# Changing a minibinder against a bacterial GatB/YqeY domain

The target, a bacterial GatB/YqeY domain-containing protein: MSELFARIKDDVKTAMKARDTERLSTLRMLQSTIKNQEIELKRPLTDDEITDVLATEIKKRRQSAEVYESGGRPELAEKEIQEIGFLQEYLPAQLSDEEAGAIVADAIAEVGAESRKDMGKVMGVVIPKLKGVYDTSKVKDLVLAKLG

The starting 64-residue minibinder: MSEAELVRLMIEAVRSGNPEKFRAALRLLEERLGDDEEVDRILREIFRKYPRDYYYYYYYYYYR

The two are predicted to dock like this:
Amino acid sequence: MSELFARIKDDVKTAMKARDTERLSTLRMLQSTIKNQEIELKRPLTDDEITDVLATEIKKRRQSAEVYESGGRPELAEKEIQEIGFLQEYLPAQLSDEEAGAIVADAIAEVGAESRKDMGKVMGVVIPKLKGVYDTSKVKDLVLAKLG
Amino acid sequence: MSEAELVRLMIEAVRSGNPEKFRAALRLLEERLGDDEEVDRILREIFRKYPRDYYYYYYYYYYR
């Protein structure tokens, strides 16, 4: 059993003892999702694979929150955002746009990038540094904003 | 949001494997229609195309 999954299981017990019902419900769903994948694969998940599960579950809840907001029900989106917060506790600290931008600027300087033709060089340096701590779908736009 | 937009979001949610999105759209659809039989008809139509997914998505809705 991975160390991350062991921590999640311990936190379920802690949430139960603390009567933290919203956290407990969220963590039990996460635990069930992980267990189902372990059954499918017939092996334990690694910490990296559990991190991928967390990212996916967060994305699903962001999309749900967007539906509620678009439907004029932002108070229902708040529950989804609360659950995202619980899941994010198991991920590394996320970078702000400003922090990611600084990393992009440093990468541009490092490879000597001057124009968008250098995009591949910059992306090759930046993506490994931002993976897991920033929404890498936004990285190309950050690079273009600094090269343009 | 229109009924058609909500139904489209529900179908997109099934196709993308996102029960959270499905649940949100379904809740808004129920509020808009106010008619359990009409909602049931729409659900049956959606899941006629995705029969393997019916139990998972319907079950998930009742536990949230």

The target's site is mostly helical. It runs from positively charged K60 and R61, through Q63, S64, V67 and Y68, to S70, G71 and the loop residue R73, with L76 and acidic E80 and E83 alongside. The binder faces it mainly with its second helix.

All structures and binding outcomes here are computed predictions, and none has been measured. Each mutant is compared with the parent sequence, meaning the best design so far.

## Mutant 1

Q: What do K21M, R23N, A24I and A25F do together in helix 2?

A: They are predicted to diminish binding. In the parent sequence, K21 and A24 rest against the target's V67, A25 grazes it, and R23 bonds to the target's Y68 and E80. The mutant has no reliable pose. Crowding or a lost salt bridge could be responsible, but no single change can be blamed.

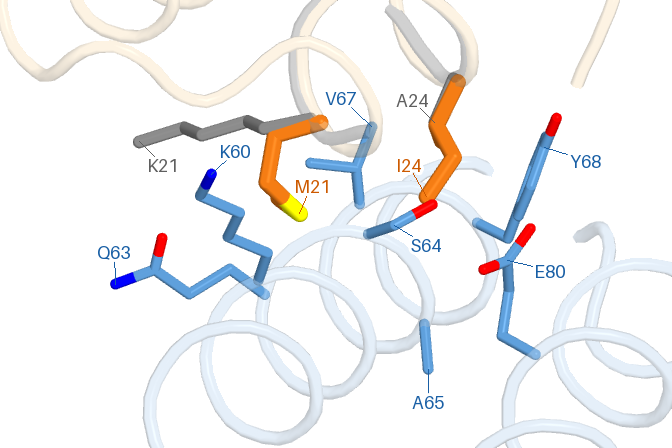
A24I and K21M overlaid on the parent's pose near the target's S64, V67 and Y68, with old side chains gray, new ones orange and target residues blue. Each close-up shows one of several predicted models, with close polar atoms joined by dashes; the text follows the consensus of the predictions, so the two can differ.

## Mutant 2

Q: How does E31V, further along helix 2, fare?

A: It is inferior by the score. The binder's E31 forms a salt bridge with the target's R73, which valine cannot do. The model finds no convincing placement for the mutant, suggesting that this charge pair helps position the helix.

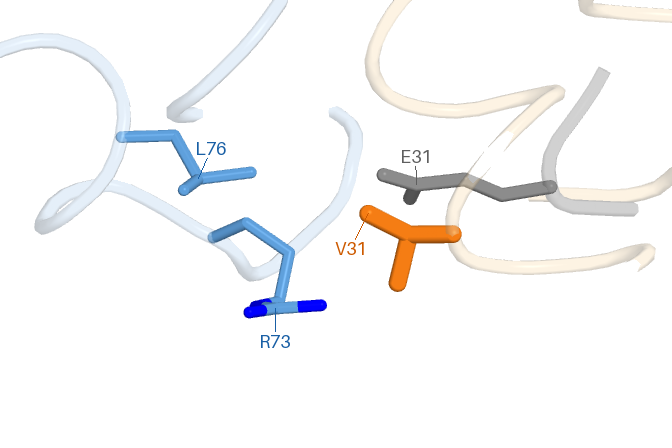
E31V beside the target's R73 and L76.

## Mutant 3

Q: What happens with R64V at the binder's tail?

A: Predicted binding drops, and the pose becomes uncertain. The binder's R64 pairs with the target's E80 and E83, despite lying near the like-charged R61. Valine removes both the repulsion and the salt bridges, and the bridges appear to matter more in this parent sequence.

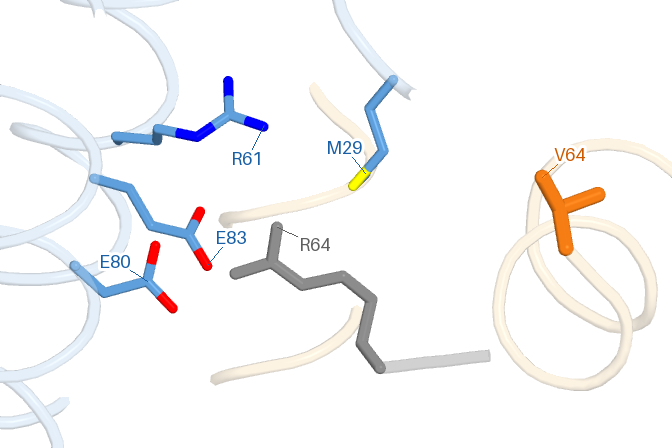
R64V overlaid on the parent's pose by the target's R61, E80 and E83.

## Mutant 4

Q: What is the effect of A24E, in the middle of helix 2?

A: This change is predicted to diminish binding. The binder's A24 nestles against the target's S64, V67 and Y68. Glutamate gives no dependable pose, probably because a larger, charged side chain suits this snug, largely nonpolar spot poorly.

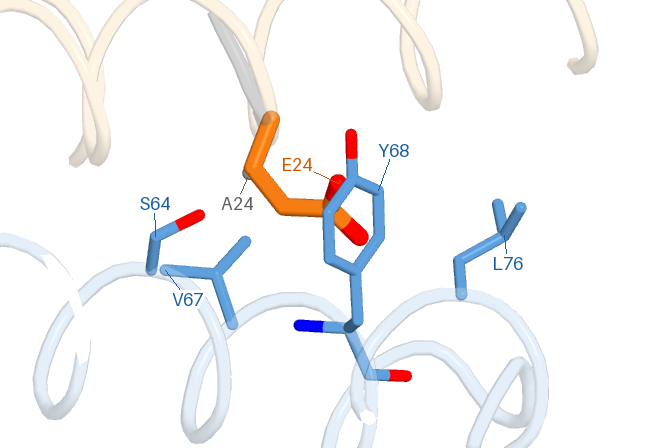
A24E overlaid on the parent's pose among the target's S64, V67 and Y68.

## Mutant 5

Q: How do L9M, D35G, E38A and R52Y perform together?

A: The combination is inferior by the score. Only L9, in helix 1, has a steady target contact beforehand, against V67. With no trustworthy pose afterwards, the contacts cannot explain the decline.

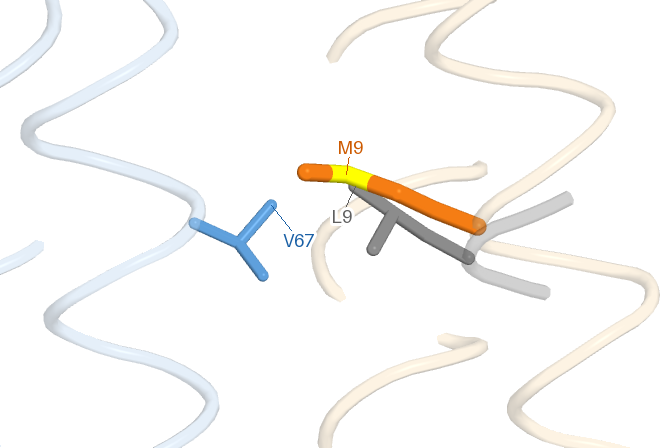
L9M next to the target's V67.

## Mutant 6

Q: What about A24P?

A: Binding is predicted to weaken, and the binder's placement is unresolved. Proline is compact, but it lacks the backbone NH that a helix needs. It may distort helix 2 just where alanine meets the target's S64, V67 and Y68.

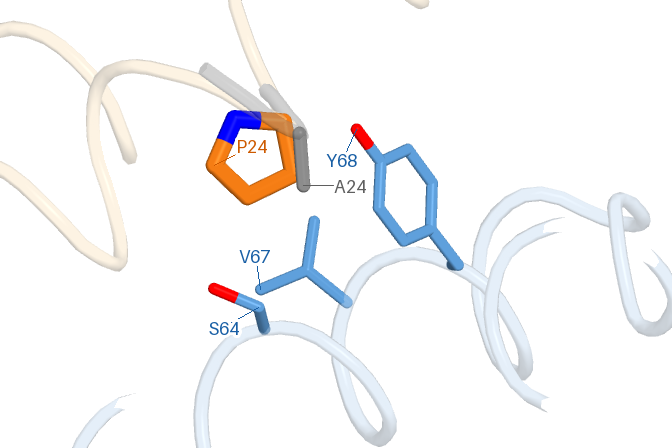
A24P facing the target's S64, V67 and Y68.

## Mutant 7

Q: What comes of combining L9Y, A24V, L28F and R64K?

A: The mutant scores below the parent sequence. The binder's L9, A24 and L28 all touch the target's V67, and each becomes bulkier, while lysine preserves the tail's charge. Overpacking is plausible, though the pose is too uncertain to confirm it.

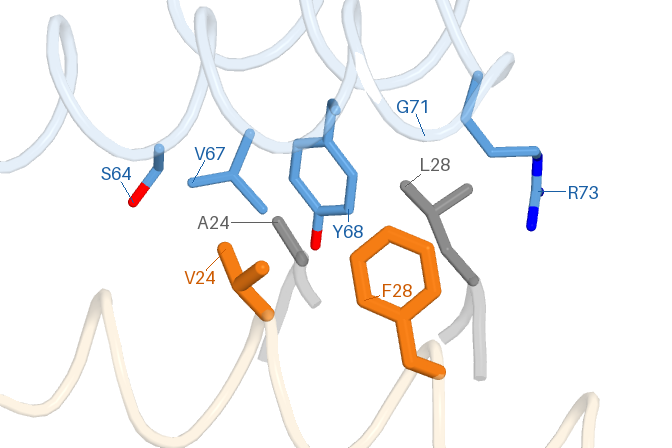
L28F and A24V near the target's V67, Y68 and R73.

## Mutant 8

Q: How does helix 2 respond to R23A, A24L, A25L and E31D?

A: The set is predicted to diminish binding. R23A removes the group that bonds to the target's Y68 and E80, the leucines add bulk near V67, and E31D shortens the partner of R73. No credible pose emerges, and these effects cannot be separated.

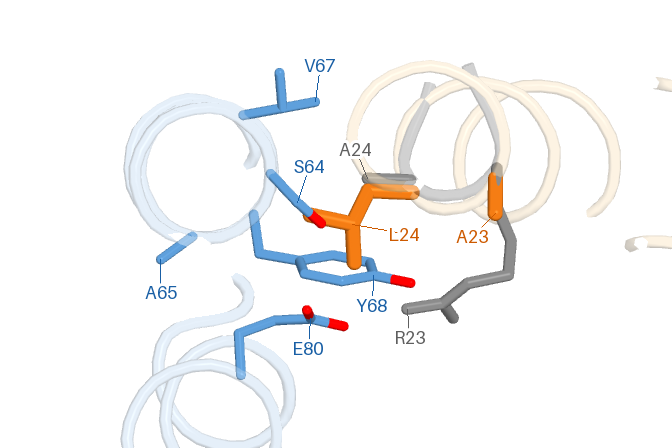
A24L and R23A overlaid on the parent's pose near the target's V67, Y68 and E80.

## Mutant 9

Q: Where do L9R, A25I, R27I and R64S leave the design?

A: It is inferior by the score and has no settled pose. L9R puts a charge by the target's nonpolar V67, A25I adds bulk nearby, R27I alters a contact with Y68 and L76, and R64S gives up the tail's salt bridges. Any of these could contribute.

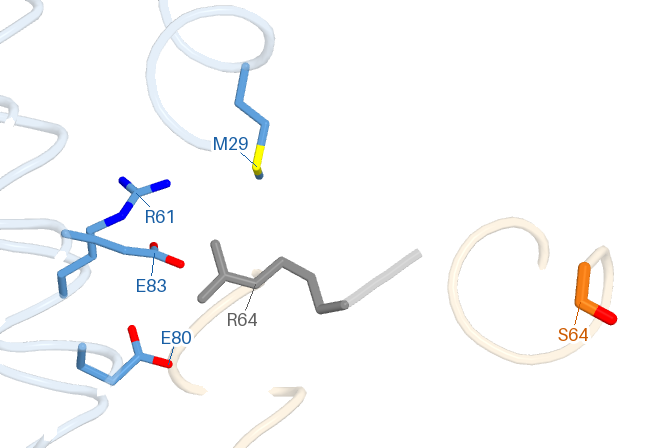
R64S overlaid on the parent's pose by the target's R61, E80 and E83.

## Mutant 10

Q: What does M1E do at the binder's N-terminus?

A: It lowers predicted binding. M1 lies against the target's S70 and G71, which offer glutamate no positive charge. Losing methionine's packing may explain the result, although the mutant's pose is unreliable. The starting design is still the parent sequence.

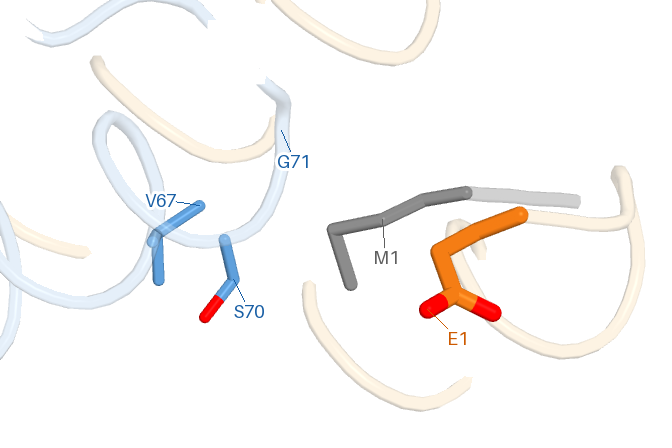
M1E overlaid on the parent's pose beside the target's S70 and G71.

## Mutant 11

Q: How does R27V, in helix 2, compare?

A: It is predicted to boost binding. The binder's R27 touches the target's Y68 and L76 but sits close to the positive R73. Valine keeps the Y68 contact, loses L76 and removes the like-charge pairing, which is the likely benefit. R27V joins the parent sequence.

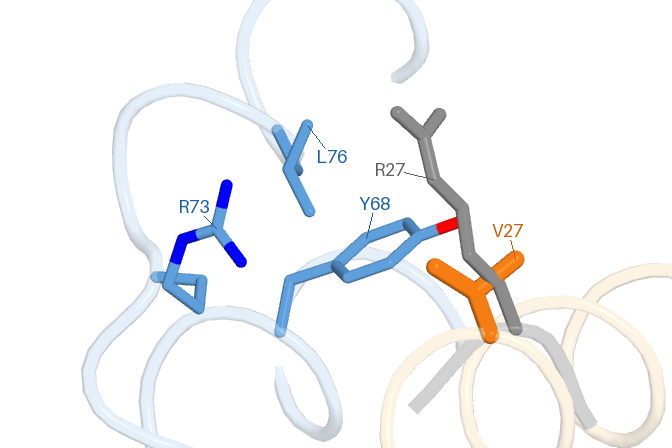
R27V with the target's Y68, R73 and L76.

## Mutant 12

Q: What follows from K21E?

A: Predicted binding falls sharply, and no clear pose remains. The binder's K21 leans on the target's V67, presumably through its long hydrocarbon stem. Glutamate has a shorter stem and may bring its charge too close to that nonpolar surface.

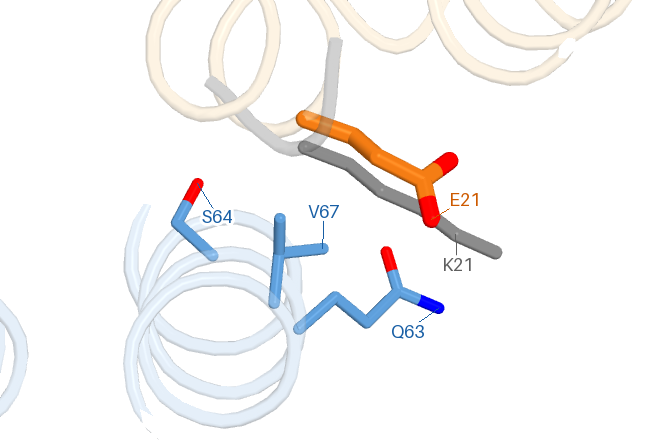
K21E near the target's Q63, S64 and V67.

## Mutant 13

Q: What does E31M do?

A: It is inferior by the score. Methionine settles against the target's R73 and L76, but the salt bridge to R73 is gone. Elsewhere, the binder's E20 no longer sits close to the target's E83. Together with E31V, this suggests that nonpolar contact is a poor substitute for an acid here.

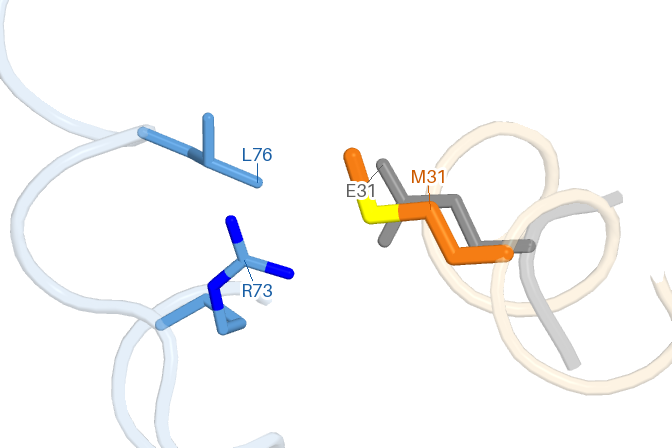
E31M against the target's R73 and L76.

## Mutant 14

Q: How does the charge reversal E20R, early in helix 2, turn out?

A: It is predicted to boost binding greatly. The binder's E20 forms a salt bridge with the target's R61 but lies near acidic E80 and E83. Arginine reverses this, bridging to both acids while accepting R61 as a like-charged neighbour. It still touches R61 and keeps the backbone hydrogen bond with S64, though it leaves K60.

The binder's N18 also gains a hydrogen bond to the target's K60 backbone, while R23 loses its bond to Y68, A24 its contact with S64, and L28 its contact with Y68. Satisfying the acidic pair apparently outweighs these losses. E20R is carried forward.

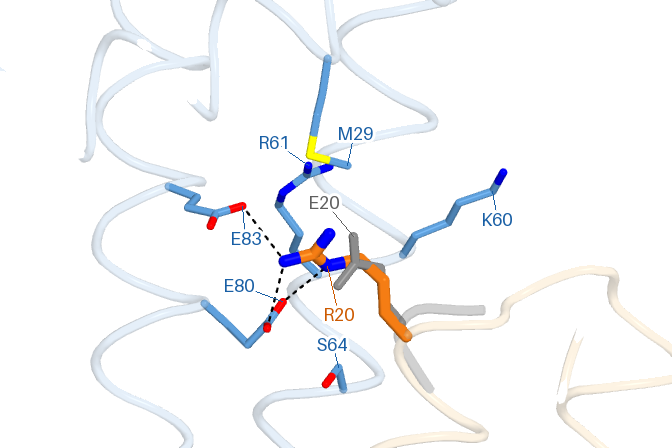
E20R among the target's R61, S64, E80 and E83.

## Mutant 15

Q: What is the joint effect of M1E, L9V, K21G and A25L?

A: The mutant is far inferior by the score, with no dependable pose. M1E replaces the residue resting on the target's S70 and G71, and the others reshape the surface around V67. Glycine also tends to destabilize helices, but the individual costs are unknown.

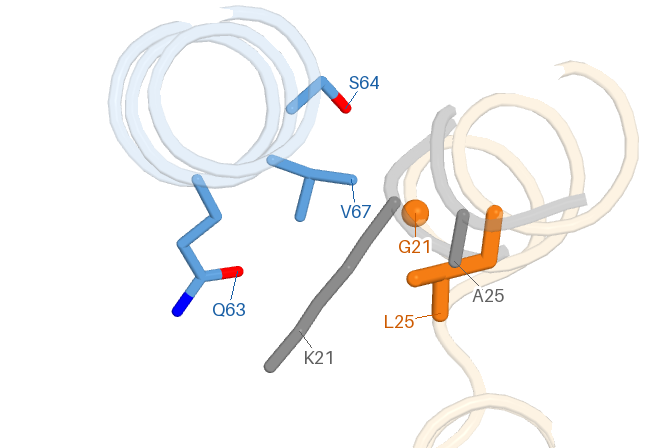
K21G and A25L near the target's Q63, S64 and V67.

## Mutant 16

Q: What do S16R, K21M, E31D and R64H do as a group?

A: They are predicted to boost binding. R16 brushes the target's Q63, where serine had no steady contact. M21 covers V67 without lysine's charge, D31 keeps the salt bridge to R73, and the binder's A24 regains its contact with the target's S64. The binder's R64 already lacks steady contacts in this parent sequence, as does histidine.

No single change can take the credit, and K21M and E31D each also appear in an inferior combination. All four enter the parent sequence.

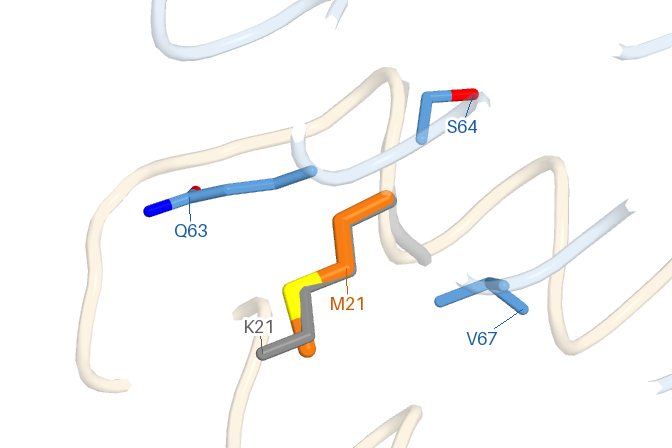
K21M by the target's Q63, S64 and V67.

## Mutant 17

Q: What difference does R23K make in helix 2?

A: Predicted binding is essentially unchanged. The binder's R23 now only skims the target's Y68, and lysine does the same with the same charge. The parent sequence keeps arginine.

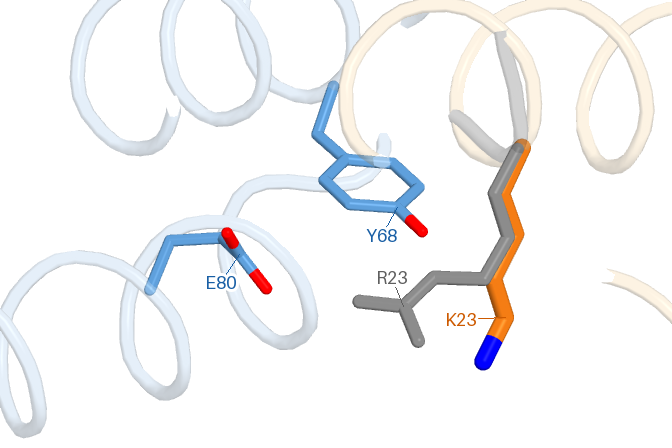
R23K near the target's Y68 and E80.

## What the target wants

The best design is mutant 16, carrying S16R, E20R, K21M, R27V, E31D and R64H. It is far superior to the start by the score, and its interface is confidently predicted.

Its sequence: MSEAELVRLMIEAVRRGNPRMFRAALVLLEDRLGDDEEVDRILREIFRKYPRDYYYYYYYYYYH

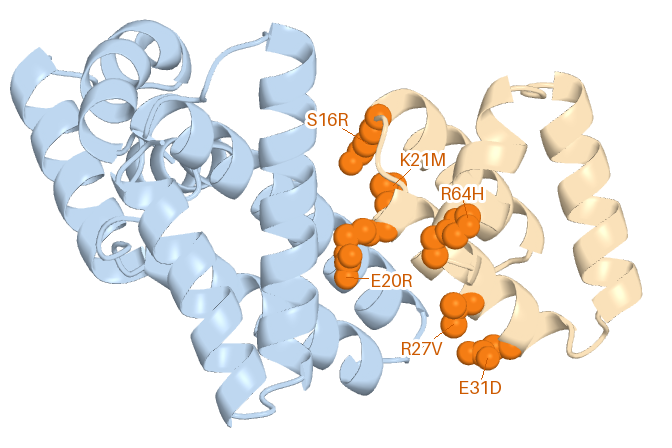
The final complex, with the target pale blue, the binder pale orange and side chains that differ from the start as orange spheres.

The predictions favor matching charges at both ends of the binder's second helix: arginine at position 20 for the target's E80 and E83, and an acid at 31 for its R73. Between them, they favor a nonpolar face against the target's V67 and Y68, with a small alanine at 24, valine at 27, leucine at 28 and a long side chain such as methionine at 21, supported by L9. At the edges, the binder's M1 covers the target's S70 and G71, while N18 hydrogen-bonds to Q63 and the K60 backbone.

They disfavor glutamate at binder positions 1, 21 and 24, proline at 24, and nonpolar replacements at 31. Extra bulk around the target's V67 also looks risky, although that evidence comes mostly from combined changes.